Researcher: The target is a BPSL0067 family protein from Duganella: MLRLKGVPTSAWRAGGNVLSLGNKVARGTAIATFVDGKYPGWDHGNHAAIVLKVMPGGIWVVDQWKQKGVISARLIRIPPPRQQFNADGTFRQPSDNALALFVIER

The starting nanobody, numbered sequentially along its chain, is: QVQLVESGGGSVQAGGSLRLSCAASGQTDDILVVGWFRQAPGKEREGVAALLPVLGKTYYADSVKGRFTVSLDNAKNTVYLQMNSLKPEDTALYYCAAVDFGVIRVLNPNSYQYWGQGTQVTVSA

Predicted starting complex, target first:
Amino acid sequence: MLRLKGVPTSAWRAGGNVLSLGNKVARGTAIATFVDGKYPGWDHGNHAAIVLKVMPGGIWVVDQWKQKGVISARLIRIPPPRQQFNADGTFRQPSDNALALFVIER
Amino acid sequence: QVQLVESGGGSVQAGGSLRLSCAASGQTDDILVVGWFRQAPGKEREGVAALLPVLGKTYYADSVKGRFTVSLDNAKNTVYLQMNSLKPEDTALYYCAAVDFGVIRVLNPNSYQYWGQGTQVTVSA
């Protein structure tokens, strides 16, 4: 479970957009998807991760360490234009969409 | 590319201590997990300890828990393995290993990409 110094997810607020900040986002920075500036308590469609590196095509993250002794690092990509947003302007598939990731603030 | 060089091996009596060092060079900023492994003659290479630097999280094999401690000196790009209360069964060639991406089972040698040459630890009764 991703933790930000013991802060519950209900207290998380959206900071800067990771792609907009680019290489100003340090390795180890906690990031997440947000809806209306809040981290939703949904079972899916939300995501929290640790930044490894911001790259031209997306964001390398660590976002799966729930199994004891298993670490998962992956690239969350910038989707093709047609897959970036839903019709209502919200992010499409936020947990797999690099555009949807923001620095976690409290 | 990452290069790893172990040092600090040697001979010690049971109950003694050694500190191994793993110096990393090259593209070290991309390292995700550093692990310590050992191989005794006639045995499979086994995981000993691992460190996830971005979170400071450590992992240990049950056989060394409470006796061994892994740590990192970021300024020197060096990971240490402090080995206390050494036993003859700790005798092995000790390897440092690193990996920068993927699904990593931290104590499984098959998850690691970069390996050092090894340093011998011999613990006499």
């Amino acid at each position: 479970m991703l933790r930000l110094k013991g802060v519950p997810t209900s207290a998380w607020r959206a900071g800067g957009n990771v792609l907009s900040l680019g290489n100003k986002v340090a390795r180890g920075t906690a990031i997440a998807t947000f809806v209306d500036g809040k981290y939703p308590g949904w079972d899916h469609g939300n995501h929290a991760a640790i930044v490894l590196k911001v790259m031209p095509g997306g964001i390398w993250v660590v976002d799966q360490w729930k199994q004891k002794g298993v670490i998962s690092a992956r690239l969350i990509r910038i989707p093709p234009p047609r897959q970036q947003f839903n019709a209502d302007g919200t992010f499409r598939q936020p947990s797999d969409n690099a555009l949807a990731l923001f620095v976690i603030e409290r | 590319q990452v290069q790893l060089v172990e040092s600090g091996g040697g001979s010690v009596q049971a109950g003694g201590s050694l500190r191994l060092s793993c110096a990393a060079s090259g593209q070290t900023d991309d390292i995700l997990v550093v692990g310590w492994f050992r191989q005794a003659p006639g045995k499979e290479r086994e995981g000993v300890a691992a460190l996830l630097p971005v979170l400071g999280k450590t992992y240990y094999a049950d056989s060394v828990k409470g006796r061994f401690t892994v740590s990192l000196d970021n300024a020197k790009n060096t990971v240490y393995l402090q080995m206390n209360s050494l036993k003859p069964e700790d005798t092995a060639l000790y390897y440092c290993a690193a990996v920068d991406f993927g699904v990593i089972r931290v104590l499984n040698p098959n998850s690691y990409q970069y390996w050092g040459q090894g340093t011998q630890v011999t613990v006499s009764a």

Modeller: Nothing here is measured; all structures and effects on binding are a model's predictions.

Researcher: What does Val103Ile do in the nanobody's CDR3?

Modeller: It is predicted to be neutral. Valine only grazes the target's Val70, Ile71 and Ser72, and isoleucine does the same despite its extra carbon. The starting design remains the current lead.

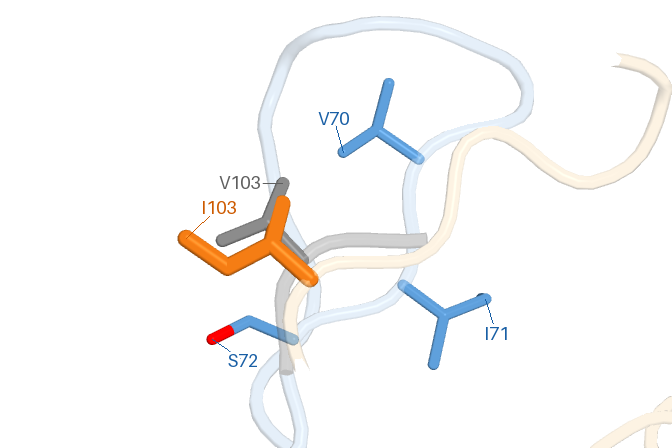
Val103Ile beside target Val70, Ile71 and Ser72, with the old side chain gray, the new one orange and the target's residues blue. Each close-up shows one of several predicted models, with close polar atoms joined by dashes; only those that persist from model to model count as bonds in the text.

Researcher: And Phe101Gln, in the same loop?

Modeller: It comes out about level and is not kept. Phenylalanine rests against the target's Trp60, whereas glutamine merely brushes Trp60 and Ala73. That aromatic contact apparently contributes little.

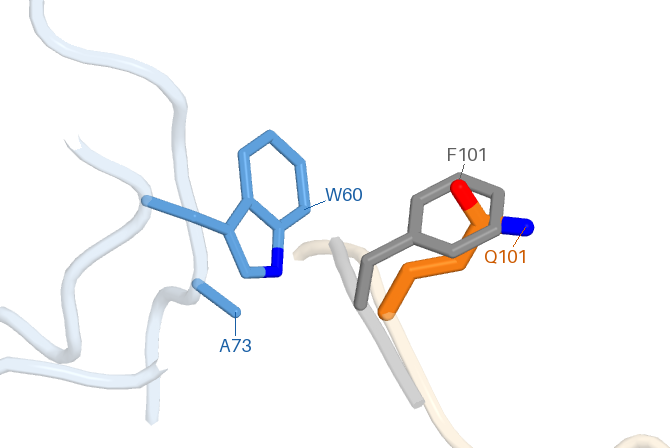
Phe101Gln with target Trp60 and Ala73.

Researcher: What about Leu32Trp + Arg105Leu + Val106Ser, spanning CDR1 and CDR3?

Modeller: That variant comes out far behind in the prediction, with no reliable binding arrangement. In the current lead, Leu32 sits against the target's Leu52, Val62 and Ala73. Arg105 skims target Gly69 and Val70, while Val106 both touches Gly69 and hydrogen-bonds to it through the backbone. Tryptophan may be too bulky and serine too polar, but the three changes cannot be separated.

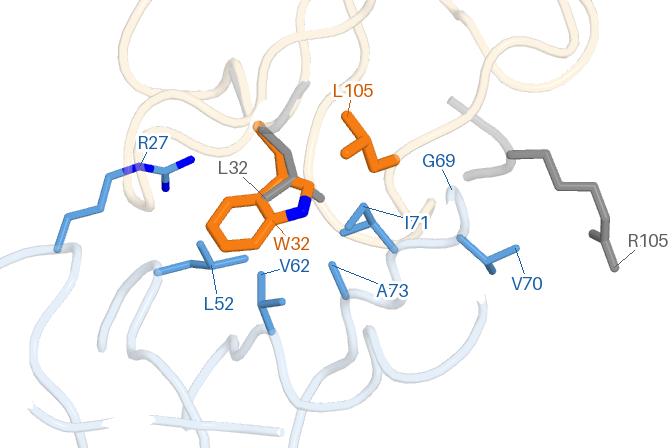
Leu32Trp + Arg105Leu laid onto the earlier design's pose, near target Leu52, Val62, Gly69, Val70 and Ala73.

Researcher: How does Leu32Val fare alone?

Modeller: It is superior by the score and becomes the current lead. Of leucine's three target partners, valine keeps only Ala73, but the nanobody's own Leu52, in CDR2, now reaches target Val62. The shorter side chain may let the neighboring loop settle against this hydrophobic patch.

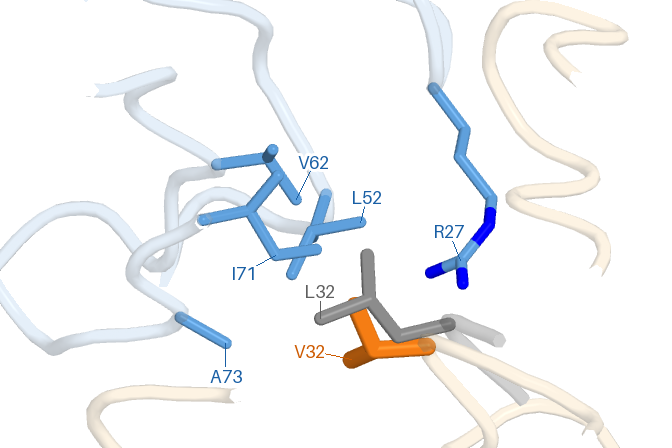
Leu32Val with target Leu52, Val62, Ile71 and Ala73.

Researcher: On that background, what happens with Gly102Tyr + Ile104Thr + Arg105Ser in CDR3?

Modeller: It is predicted to be strongly deleterious, and no dependable complex emerges. In the current lead, Gly102 and Ile104 form backbone hydrogen bonds with the target's Ala73 and Ile71, like one strand pairing with another. Ile104 also leans on Ile71, and Arg105 on target Val70. Any of the changes might upset that pairing.

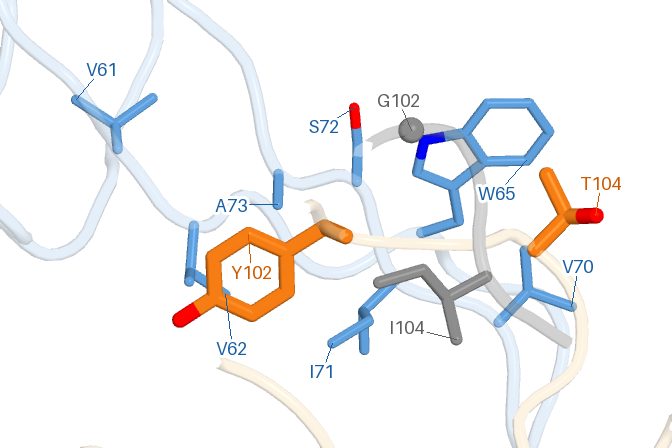
Gly102Tyr + Ile104Thr superimposed on the earlier design's pose, by target Val62 and Val70 through Ala73.

Researcher: And Asp29Tyr + Val32Ala in CDR1, together with Phe101Trp?

Modeller: The combination comes out behind in the prediction. Tyr29 retains the backbone hydrogen bond to the target's Arg27 and adds contact with Arg27 and Lys53. However, Ala32 hardly reaches target Ala73, Trp101 keeps target Trp60 but loses Arg74, and the nanobody's Arg105 leaves target Val70. Those losses may outweigh the tyrosine's gains, though no single change can be blamed.

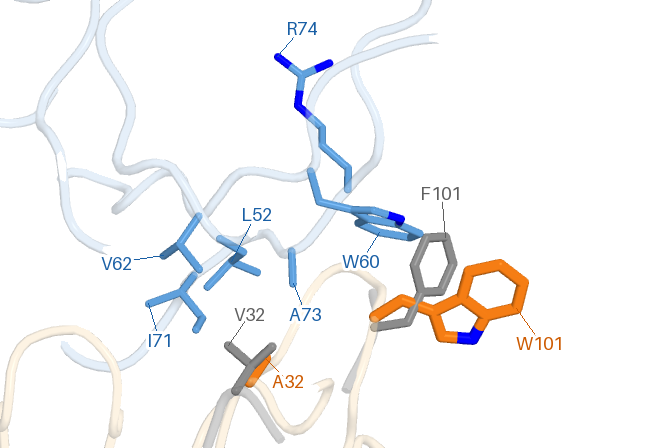
Phe101Trp + Val32Ala with target Trp60, Val62, Ala73 and Arg74.

Researcher: What about Leu52Arg + Tyr59His in CDR2, plus Gly102Leu?

Modeller: By the score it is far inferior, and the model cannot place it convincingly. The current lead has Leu52 against target Val62 and Ile71, Tyr59 against target Gly69, and Gly102 bonded to target Ala73. A charge on that hydrophobic patch could be costly, as could a side chain at 102.

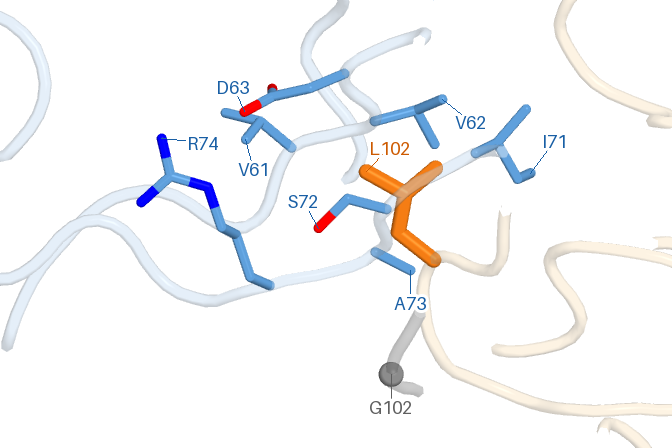
Gly102Leu laid onto the earlier design's pose, near target Val62, Ile71, Ser72 and Ala73.

Researcher: How does Val32Leu + Val54Leu + Asn110Ser do, with one change in each CDR?

Modeller: It falls far behind in the prediction. Leu32 touches target Val62 instead of Ala73. Leu54 keeps target Ile50 but exchanges Arg27 and Leu52 for Gly28, and position 110 has no lasting contact either way. The nanobody's Val33, Leu52 and Val103 also lose their respective contacts with target Ile71, Val62 and Trp65. The longer leucines may displace their neighbors, which would fit the earlier benefit of shortening residue 32.

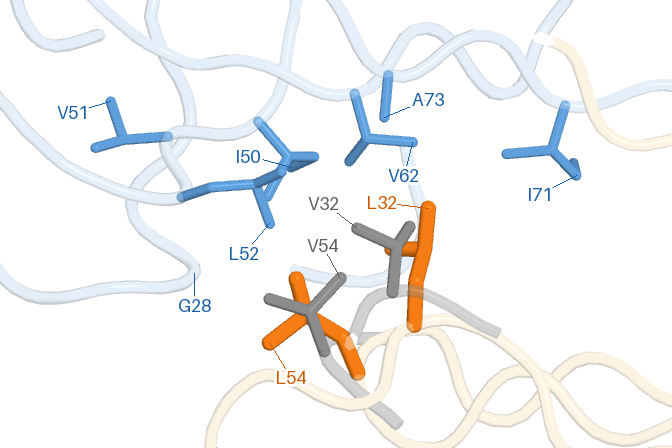
Val54Leu + Val32Leu with target Gly28, Ile50, Leu52, Val62 and Ala73.

Researcher: What does Gly102Ala do by itself?

Modeller: It is predicted to be highly deleterious. One added methyl group leaves no trustworthy placement, where glycine hydrogen-bonded to the backbone of target Ala73. There may be no room for a side chain, or the loop may need a backbone shape that only glycine adopts easily. Either would fit the tyrosine and leucine variants too.

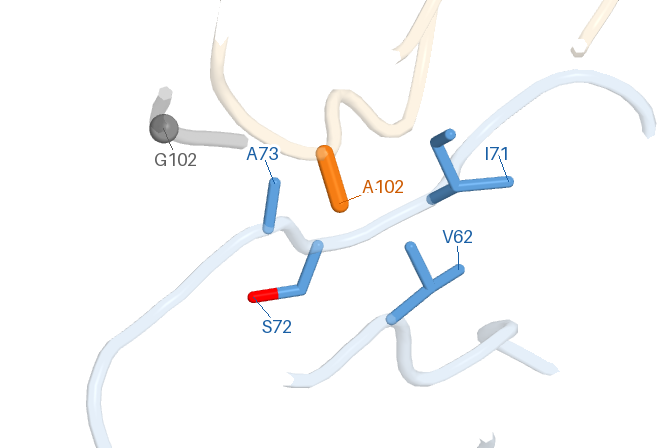
Gly102Ala overlaid on the earlier design's pose, beside target Val62, Ile71, Ser72 and Ala73.

Researcher: And Val54Pro, in CDR2?

Modeller: That is much inferior by the score. Valine nestles against the target's Arg27, Ile50 and Leu52, while proline only skims those residues and Gly28. Its ring restricts the backbone and probably cannot fill the site as branched valine does.

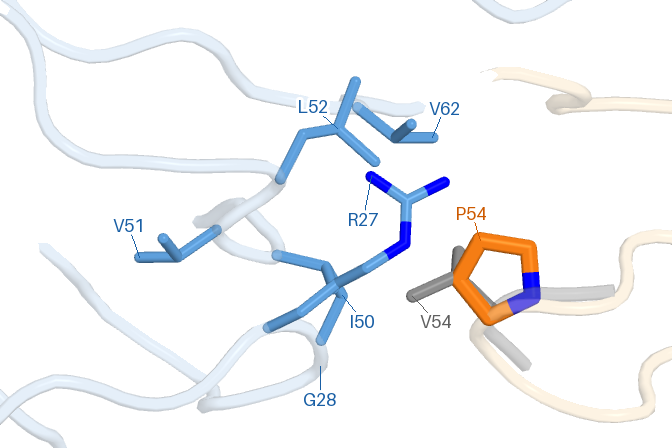
Val54Pro with target Arg27, Gly28, Ile50 and Leu52.

Researcher: What about Ile104Thr alone?

Modeller: The prediction puts it far behind, without a credible complex. Isoleucine meets target Ile71 through both backbone hydrogen bonding and side-chain packing. Threonine has the same backbone groups but is smaller and polar, so the pairing seems to need hydrophobic support.

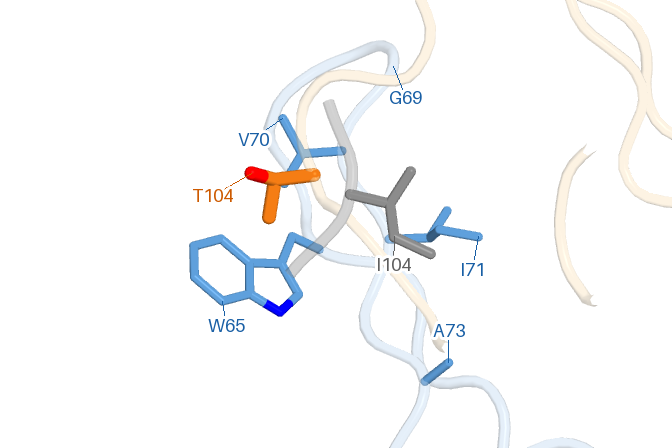
Ile104Thr laid onto the earlier design's pose, near target Trp65, Gly69, Val70 and Ile71.

Researcher: How about Ile31Leu + Leu52Phe + Val103Leu, across all three CDRs?

Modeller: Together they are predicted to be neutral, so the current lead stays. Leu31 preserves the backbone hydrogen bond to target Arg27, Phe52 still covers target Val62 and Ile71, and residue 103 moves from target Trp65 to Val70. The nanobody's Asp30 gains a salt bridge with target Lys53, and its Leu55 reaches target Met1 and Trp65. Meanwhile, its Val33 loses target Ile71, and its Val54 loses target Ile50 and Leu52. Gains and losses appear to cancel.

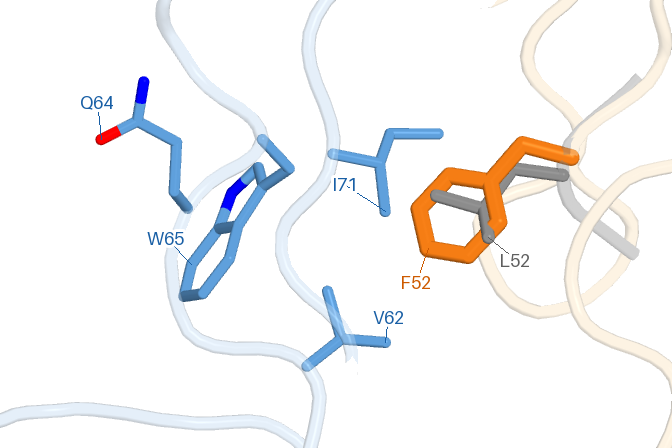
Leu52Phe with target Val62, Gln64, Trp65 and Ile71.

Researcher: And Val33Thr + Leu52Tyr + Tyr59Gln, in CDR1 and CDR2?

Modeller: This variant is far inferior by the score, and its placement is uncertain. In the current lead, Val33 and Leu52 both contact target Ile71, Leu52 also meets target Val62, and Tyr59 lies against target Gly69. Two new hydroxyls might suit that nonpolar surface poorly, but losing the ring at 59 could also matter.

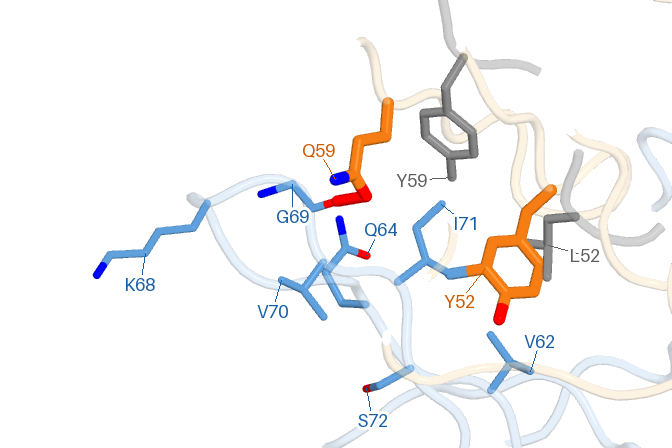
Leu52Tyr + Tyr59Gln with target Val62, Gln64, Gly69 and Ile71.

Researcher: What happens with Asp100Phe + Phe101Glu + Val103Ile, all in CDR3?

Modeller: It comes out ahead in the prediction and becomes the current lead. Phe100 only brushes target Ala73, as aspartate did. Glu101 stays against target Trp60 but gives up the contact with Arg74, and Ile103 meets target Trp65 as valine did. These contacts do not explain the improvement.

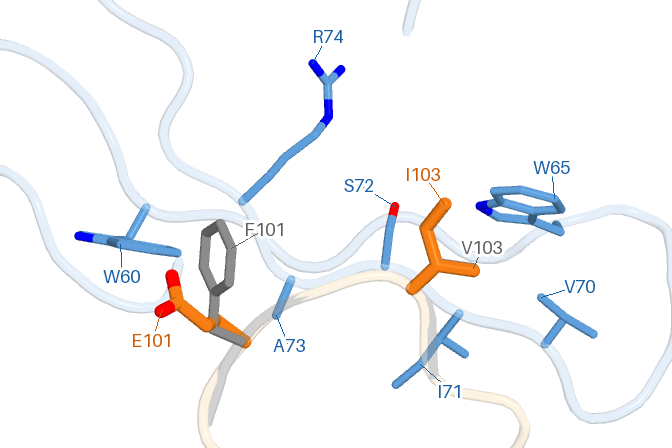
Val103Ile + Phe101Glu with target Trp60, Trp65, Ala73 and Arg74.

Researcher: From there, what does Ile104Trp do?

Modeller: It is predicted to be severely deleterious. Isoleucine bonds to and presses against target Ile71, whereas tryptophan yields no convincing arrangement. Taken with threonine, this suggests that the site needs the right size and shape as well as nonpolar character.

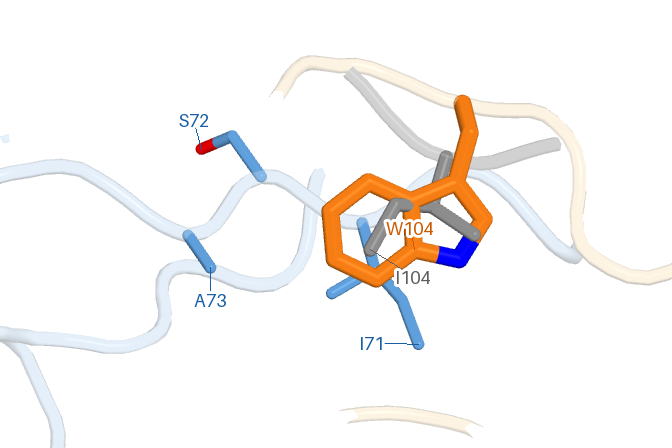
Ile104Trp superimposed on the earlier design's pose, beside target Ile71, Ser72 and Ala73.

Researcher: And Ile103Val?

Modeller: The two are about equal by the score, so Ile103 stays. Both side chains rest on target Trp65. The preceding gain therefore probably comes from position 100, position 101 or both.

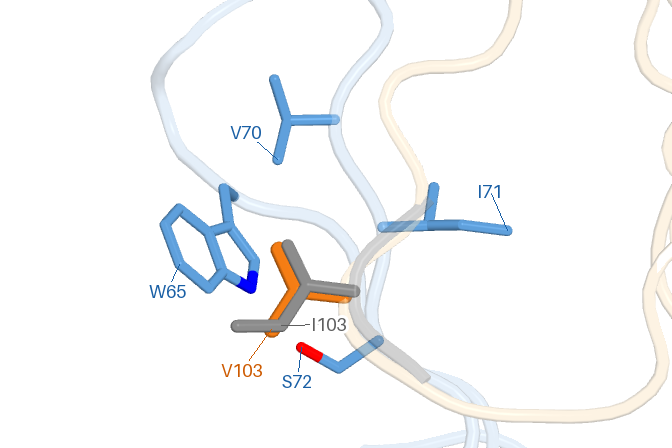
Ile103Val with target Trp65, Val70, Ile71 and Ser72.

Researcher: Which design is best overall?

Modeller: The one carrying Leu32Val + Asp100Phe + Phe101Glu + Val103Ile. It comes out far ahead of the start in the prediction, with moderate confidence in its interface.

Its sequence is: QVQLVESGGGSVQAGGSLRLSCAASGQTDDIVVVGWFRQAPGKEREGVAALLPVLGKTYYADSVKGRFTVSLDNAKNTVYLQMNSLKPEDTALYYCAAVFEGIIRVLNPNSYQYWGQGTQVTVSA

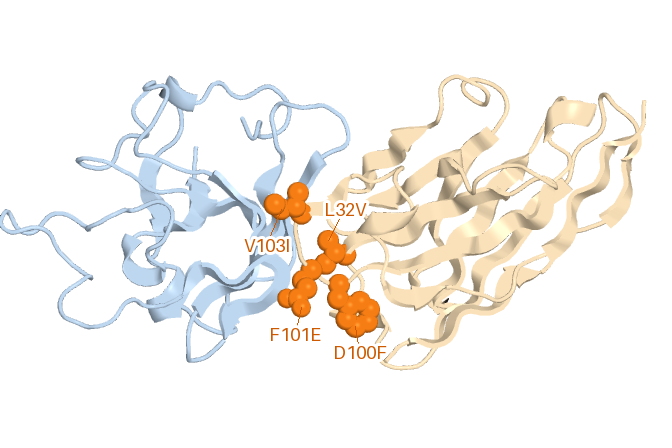
The final complex, with the target pale blue, the nanobody pale orange and side chains that differ from the start as orange spheres.

Researcher: What does this target want from a binder?

Modeller: The predictions favor a CDR3 whose residues 102, 104 and 106 pair through the backbone with target Ala73, Ile71 and Gly69, with glycine at 102 and isoleucine at 104. Beside it, they favor compact hydrophobic side chains: the nanobody's Val32 on target Ala73, Val33 on Ile71, and Val54 on Arg27, Ile50 and Leu52. Nanobody position 52 covers target Val62 and Ile71 with leucine, or possibly phenylalanine. Position 101 tolerates polar residues, and 103 accepts valine or isoleucine.

The predictions argue against any side chain at 102, threonine or tryptophan at 104, and proline at 54. Extra bulk at 32 also looks unfavorable. So do polar groups facing the target's Val62 and Ile71, though that evidence comes only from combined changes.